# Mutating a minibinder against RPABC3

A tryptophan in one of the target's loops marked the edge of this site, and a binder strand lay against it. The target was RPABC3, a subunit shared by eukaryotic RNA polymerases I, II and III, and the binder had 64 residues. All structures and binding effects described here were computed, not measured.

Target: MSTDNILFQDIFDIKDLDPQGKRFDRVSRLVARSENYEMDLTLDFNAEIYPLKVGEKFSLVLASSLSLEANANSSGVEKKESWRERAPGERDLSDEYEYVMFGKVYRYEDSNKGASAGQQVSVYVSYGGLLMCLEGDYRHLQNLTVGENIYLLIRK

Starting binder: MRYYIVARGERIPLGAEDAQEALLRLLSDDIDDETLEEVKEVAQRAIETGDFDEFYRLAERLRQ

The binder's first strand touched that tryptophan, W83, while its first and third helices met the target around G128–L131. Each mutant was made from the best binder so far, called the parent, and compared with it.

## A22Y

A22Y was predicted to be a large regression from the parent. In helix 1, A22 had rested against target L130 and L131, with a backbone hydrogen bond to target R29. The mutant had no reliable bound pose, probably because a tyrosine ring needed more room than this spot offered.

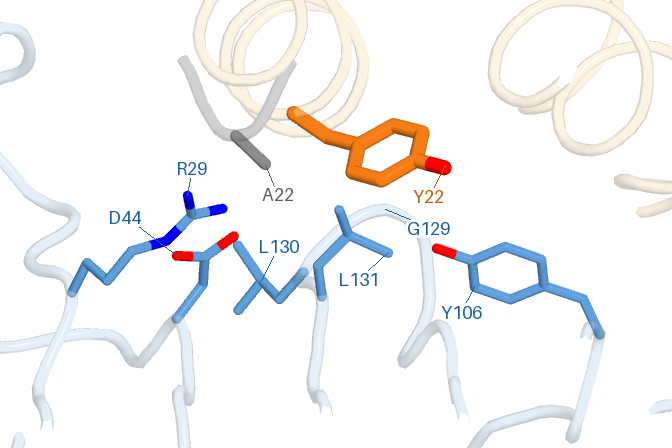
Binder A22Y near target R29, D44, L130 and L131, with the old side chain gray, the new one orange and target residues blue. Dashes in these pictures mark polar contacts in a single prediction; the text follows the consensus of the predictions, so the two can differ.

## Y3W/L14M/D29E/E60I

Following Y3W/L14M/D29E/E60I, the target was expected to be bound far worse. Binder Y3 had touched target F102 and G128, and binder L14 had touched target G128 and L130; binder D29 lacked a steady partner. Isoleucine could not keep E60's salt bridge to target R107, but with four mutations and no dependable pose, the cause stayed open.

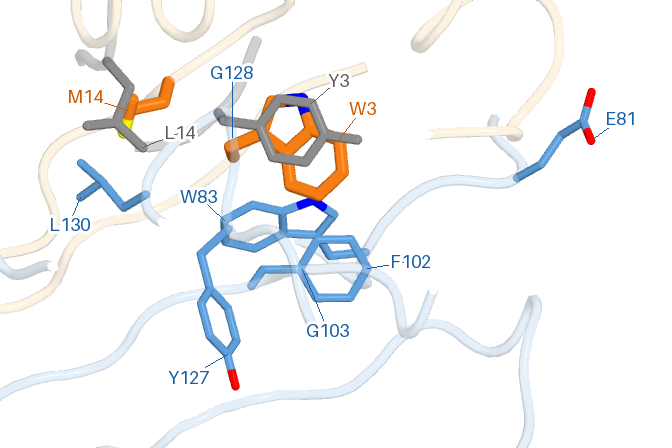
Y3W and L14M near target F102, G128 and L130.

## V6I

With V6I, predicted binding held steady. This strand residue still touched target W83 and hydrogen-bonded to V100 through the backbone, which an extra side-chain carbon need not disturb. Elsewhere, binder I5 gained contact with target I49 as binder E10 lost it, and binder A22 lost target L131. The mutation was not kept.

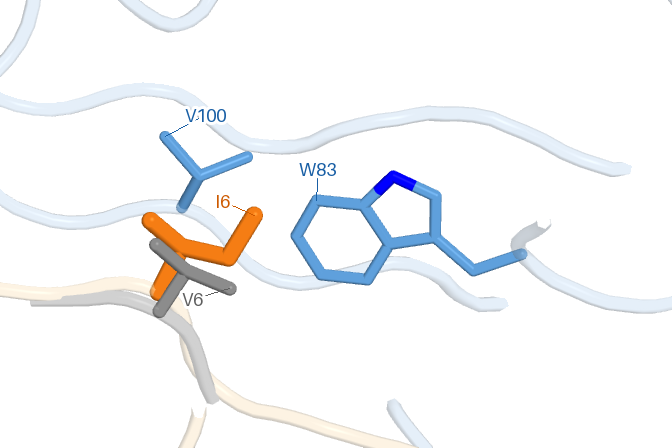
V6I beside target W83 and V100.

## L14F

L14F marked a large step back in predicted binding. The loop leucine had nestled against target G128 and L130, whereas the mutant could not be placed with confidence. Both side chains are hydrophobic, so the ring's size or rigid shape was the likelier problem.

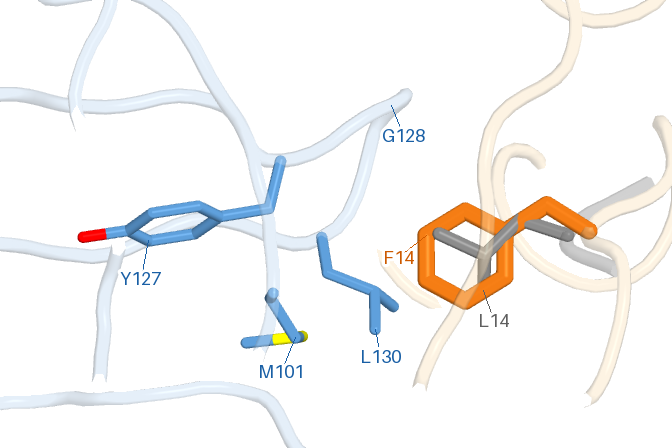
L14F near target M101, Y127, G128 and L130.

## V6T/R25F/Y56F/E60R

After V6T/R25F/Y56F/E60R, modelled binding was far weaker, with no clear pose. Threonine added polarity beside target W83. Phenylalanines replaced binder R25, salt-bridged to target D18, and binder Y56, which lay on target Y106 and S126. E60R put a positive charge opposite target R107, a plausible liability that this mutant did not isolate.

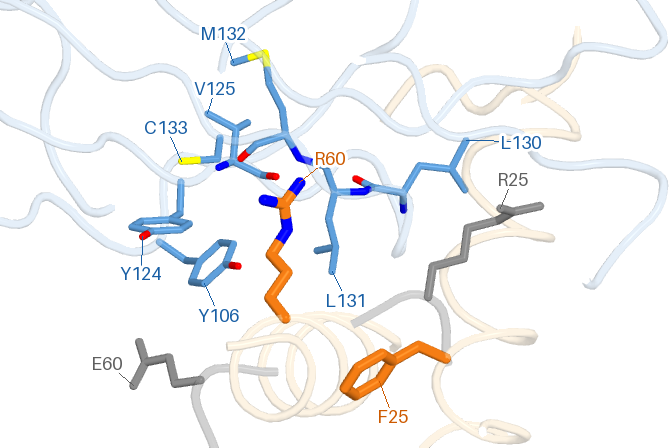
R25F and E60R laid onto the parent's pose, with target Y106, Y124, L130 and L131.

## D18Y/A19V/L24Y/E60K

With D18Y/A19V/L24Y/E60K, predicted binding fell sharply and the pose became uncertain. In helix 1, D18 had paired with target R26, A19 had grazed target G128 and G129, and L24 had touched target F24. All three grew bulkier, and the acidic partners of target R26 and R107 disappeared together. Either crowding or charge could have been responsible.

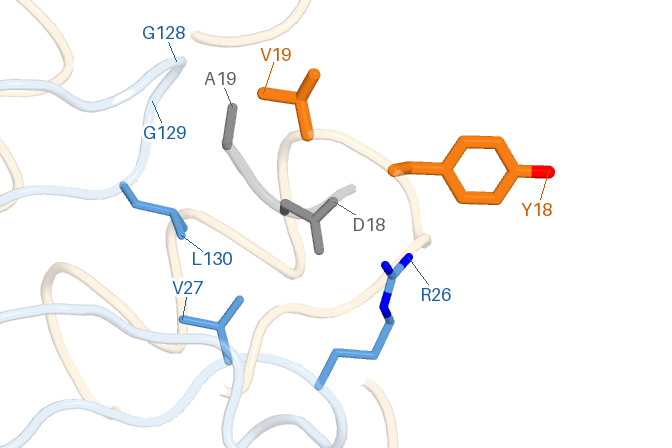
D18Y and A19V laid onto the parent's pose, near target R26, V27, G128 and G129.

## S28A

S28A made essentially no predicted difference. The binder's loop serine had only brushed target Q20, and alanine brushed both Q20 and K22, while binder L27 gained a backbone hydrogen bond to target K22. The hydroxyl seemed dispensable at this fringe, and the parent was retained.

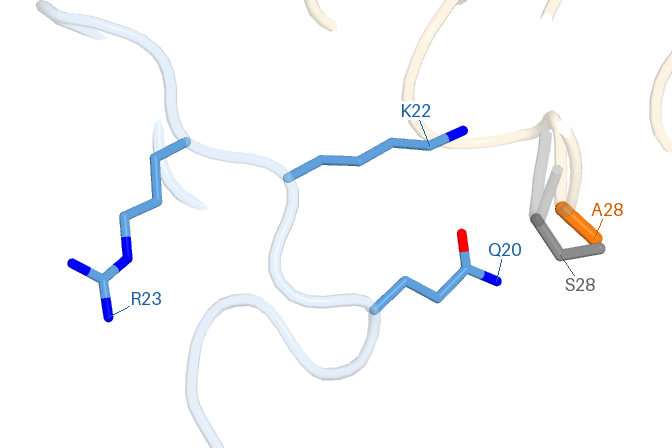
Binder S28A near target Q20, K22 and R23.

## I5L/L26R/F52I/F55M

Following I5L/L26R/F52I/F55M, much poorer binding was expected, and no convincing pose emerged. Binder I5 had sat against target N46, Y99 and M101, while binder L26, F52 and F55 had covered target L131, G128 and G129, respectively. Placing a charge against leucine and removing two rings may each have hurt this largely nonpolar interface.

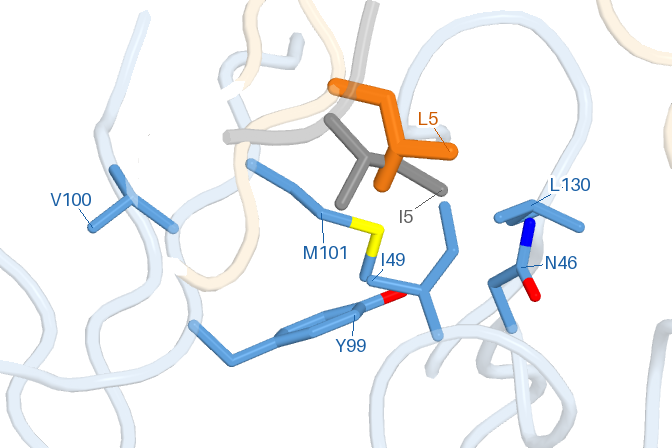
I5L among target N46, I49, Y99 and M101.

## Y4E/E10Q/A22L/A59L

With Y4E/E10Q/A22L/A59L, computed binding weakened greatly, leaving no trustworthy pose. On the binder's strands, Y4 had touched target W83 and E10 had touched target I49. Leucines replaced helical alanines beside target L130 and L131 (A22) and near target Y106 (A59). Crowding at binder position 22 would echo A22Y, although the other mutations could also have contributed.

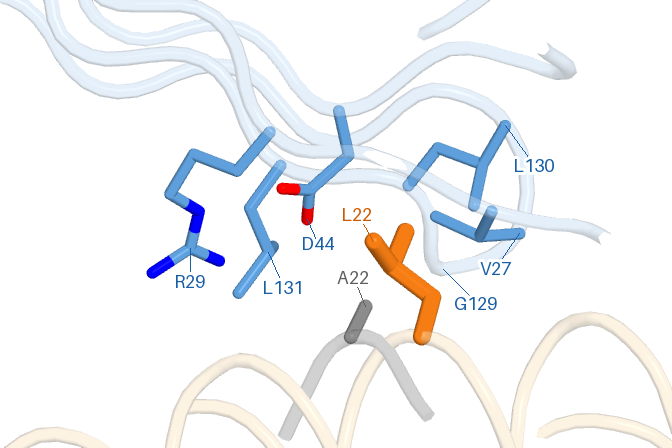
A22L laid onto the parent's pose, near target R29, D44, L130 and L131.

## R8Y/E21P/L27K/E60R

R8Y/E21P/L27K/E60R was a large predicted setback, without a settled pose. Binder R8 had contacted target Y50, and binder L27 had skimmed target Q20. Binder E21 had touched target F24 and hydrogen-bonded to the target's V27 backbone. Proline could not make that bond and may have distorted helix 1, while E60R again reversed the charge facing target R107.

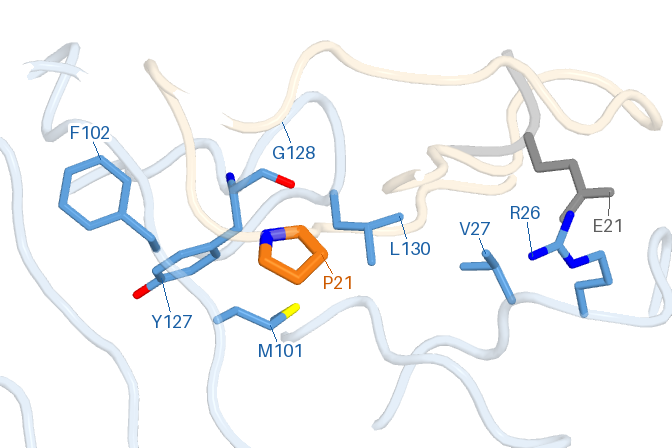
E21P laid onto the parent's pose, with target R26, V27 and L130.

## I47T/F52I/Y56K/R63M

After I47T/F52I/Y56K/R63M, the target was predicted to be held far less well. Binder I47 had lain close to target G128, which binder F52 touched. In helix 3, Y56 had rested on target Y106, and R63 had hydrogen-bonded to it. Losing two rings and that bond may have mattered, but the pose was too uncertain to tell.

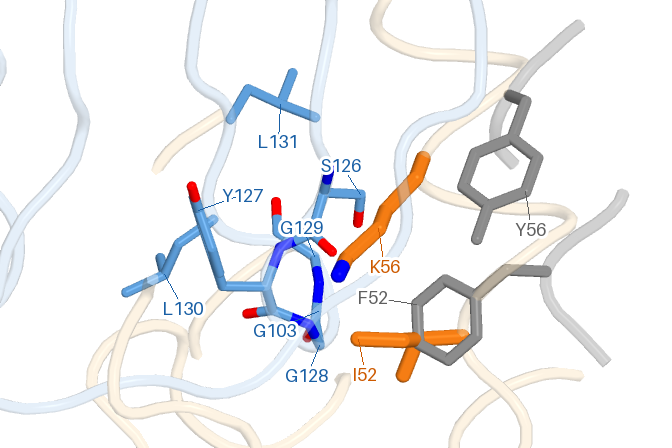
Y56K and F52I laid onto the parent's pose, near target S126, G128 and G129.

## A22S

With A22S, predicted binding improved. Alanine had touched target L130 and L131 and made a backbone hydrogen bond to R29. Serine kept the L130 contact and instead hydrogen-bonded to target D44 and the backbone of G129 and L131. Nearby, binder A19 settled against target G129 and binder E21 against target V27, though binder M1 lost target E81.

A hydroxyl apparently fitted where tyrosine had not, reaching polar groups that a methyl could not satisfy. This mutant became the parent.

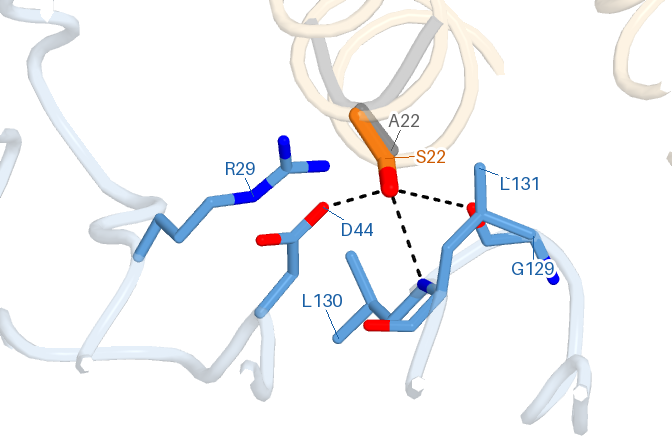
A22S among target R29, D44, G129, L130 and L131.

## R2L/A7N/F52Y/F55I

R2L/A7N/F52Y/F55I fell far behind the new parent in predicted binding and had no reliable pose. Binder R2 had only grazed target E81. Asparagine brought a polar amide to where binder A7 met target I49 and Y99, and both phenylalanines over target G128 and G129 changed. Either region could have accounted for the loss.

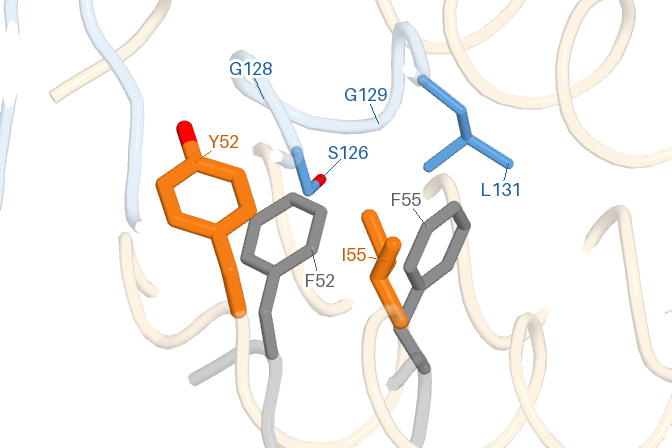
F55I and F52Y near target S126, G128, G129 and L131.

## A19P/L23I/L26A/R63E

Following A19P/L23I/L26A/R63E, far weaker binding was predicted, with the pose unresolved. Helix 1 received a proline against target G129, a beta-branched residue near target L131, and an alanine where binder L26 had covered L131. Glutamate replaced the arginine contacting target Y106 and Y124. A disturbed helix was one possible explanation among several.

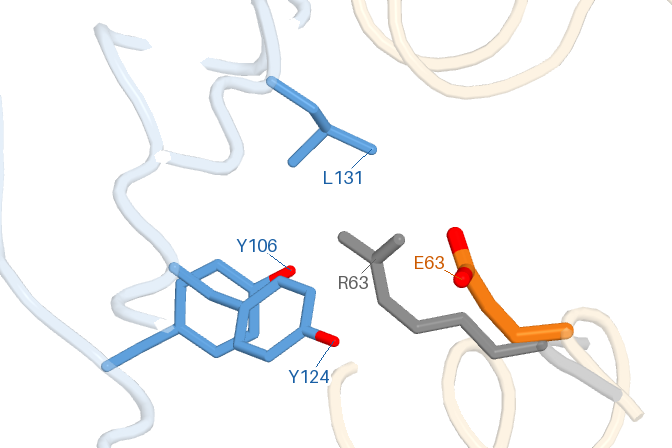
R63E laid onto the parent's pose, beside target Y106, Y124 and L131.

## E10V/L14G/S22V/F52W

With E10V/L14G/S22V/F52W, modelled binding dropped steeply, and no pose stood out. Binder E10 had been a marginal neighbour of target I49. Glycine removed the side chain touching target G128 and L130, while tryptophan added bulk by G128. Valine could not reproduce S22's hydrogen bond to target D44, a likely but unisolated cost.

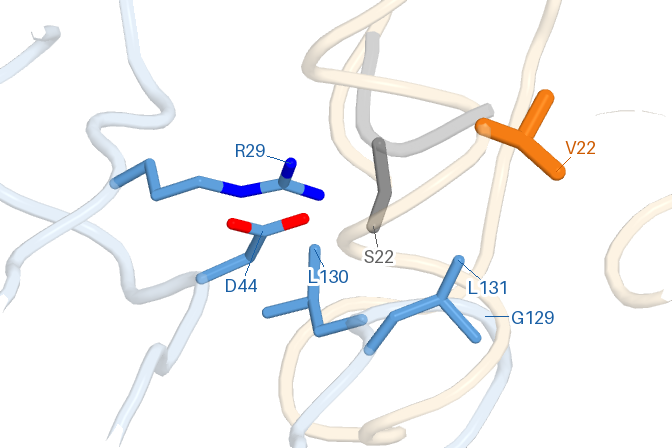
S22V laid onto the parent's pose, among target D44, G129, L130 and L131.

## A7V/L14I/R25F/D53E

A7V/L14I/R25F/D53E was a predicted improvement on the parent and was kept. Binder V7 retained target I49 and Y99, and binder I14 kept target L130 but not G128. Binder F25 gave up arginine's salt bridge to target D18 and its hydrogen bonds, and lay against target F24, V27, S28, R29 and D44. Binder position 53 had no steady contact before or after. Elsewhere, binder M1 gained target F102 and binder Y4 lost target W83.

Fuller hydrophobic packing may have helped, but no single mutation could be credited. R25F had also appeared in V6T/R25F/Y56F/E60R, so a mutation's presence in a poor combination did not rule it out.

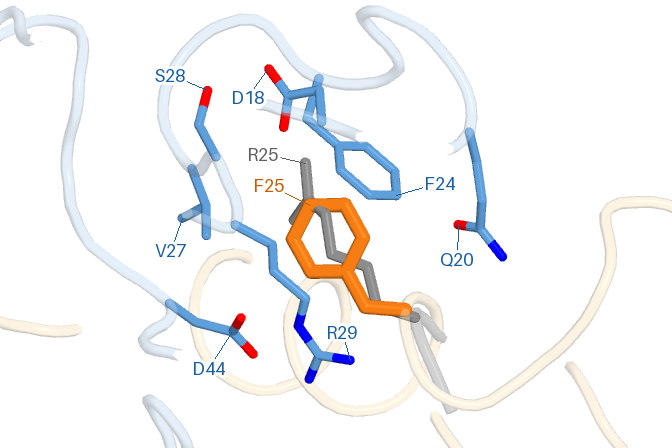
R25F among target D18, F24, V27, S28, R29 and D44.

## The final design

The best design carried A7V/L14I/A22S/R25F/D53E. It was predicted to bind far better than the starting binder, with a confidently modelled interface.

Final binder: MRYYIVVRGERIPIGAEDAQESLLFLLSDDIDDETLEEVKEVAQRAIETGDFEEFYRLAERLRQ

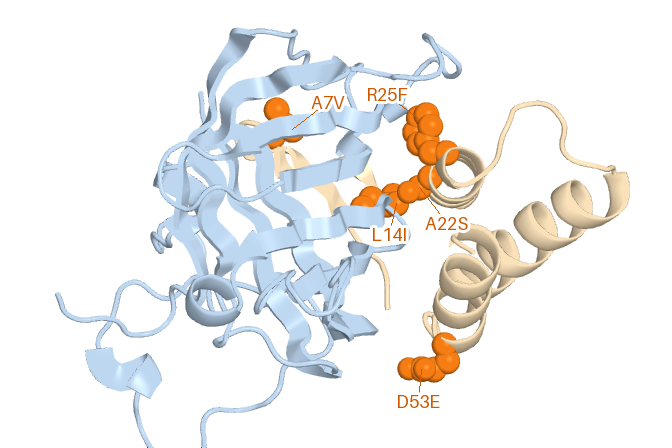
The final complex, with the target pale blue, the binder pale orange and side chains that differ from the start as orange spheres.

## What the target wanted

The predictions favored a small hydrogen-bonding side chain at binder position 22, facing target D44 and the G129–L131 backbone. They favored an aliphatic residue at binder position 14, against target L130, and accommodated phenylalanine at 25, beside target F24 and V27. Binder positions 5–7 formed a hydrophobic strand paired with target V100, with valine or isoleucine at 6.

The best design also kept binder L26 on target L131, binder F52 and F55 over the target's glycine pair, and binder Y56 on target Y106. Acids at binder positions 18 and 60 faced target R26 and R107. These residues were changed only in combinations, so their individual importance remained uncertain.

The clearest things to avoid were tyrosine at binder position 22 and phenylalanine at 14. More tentatively, the predictions argued against larger aliphatic residues at 22, prolines in helix 1 and removal of the acid facing target R107.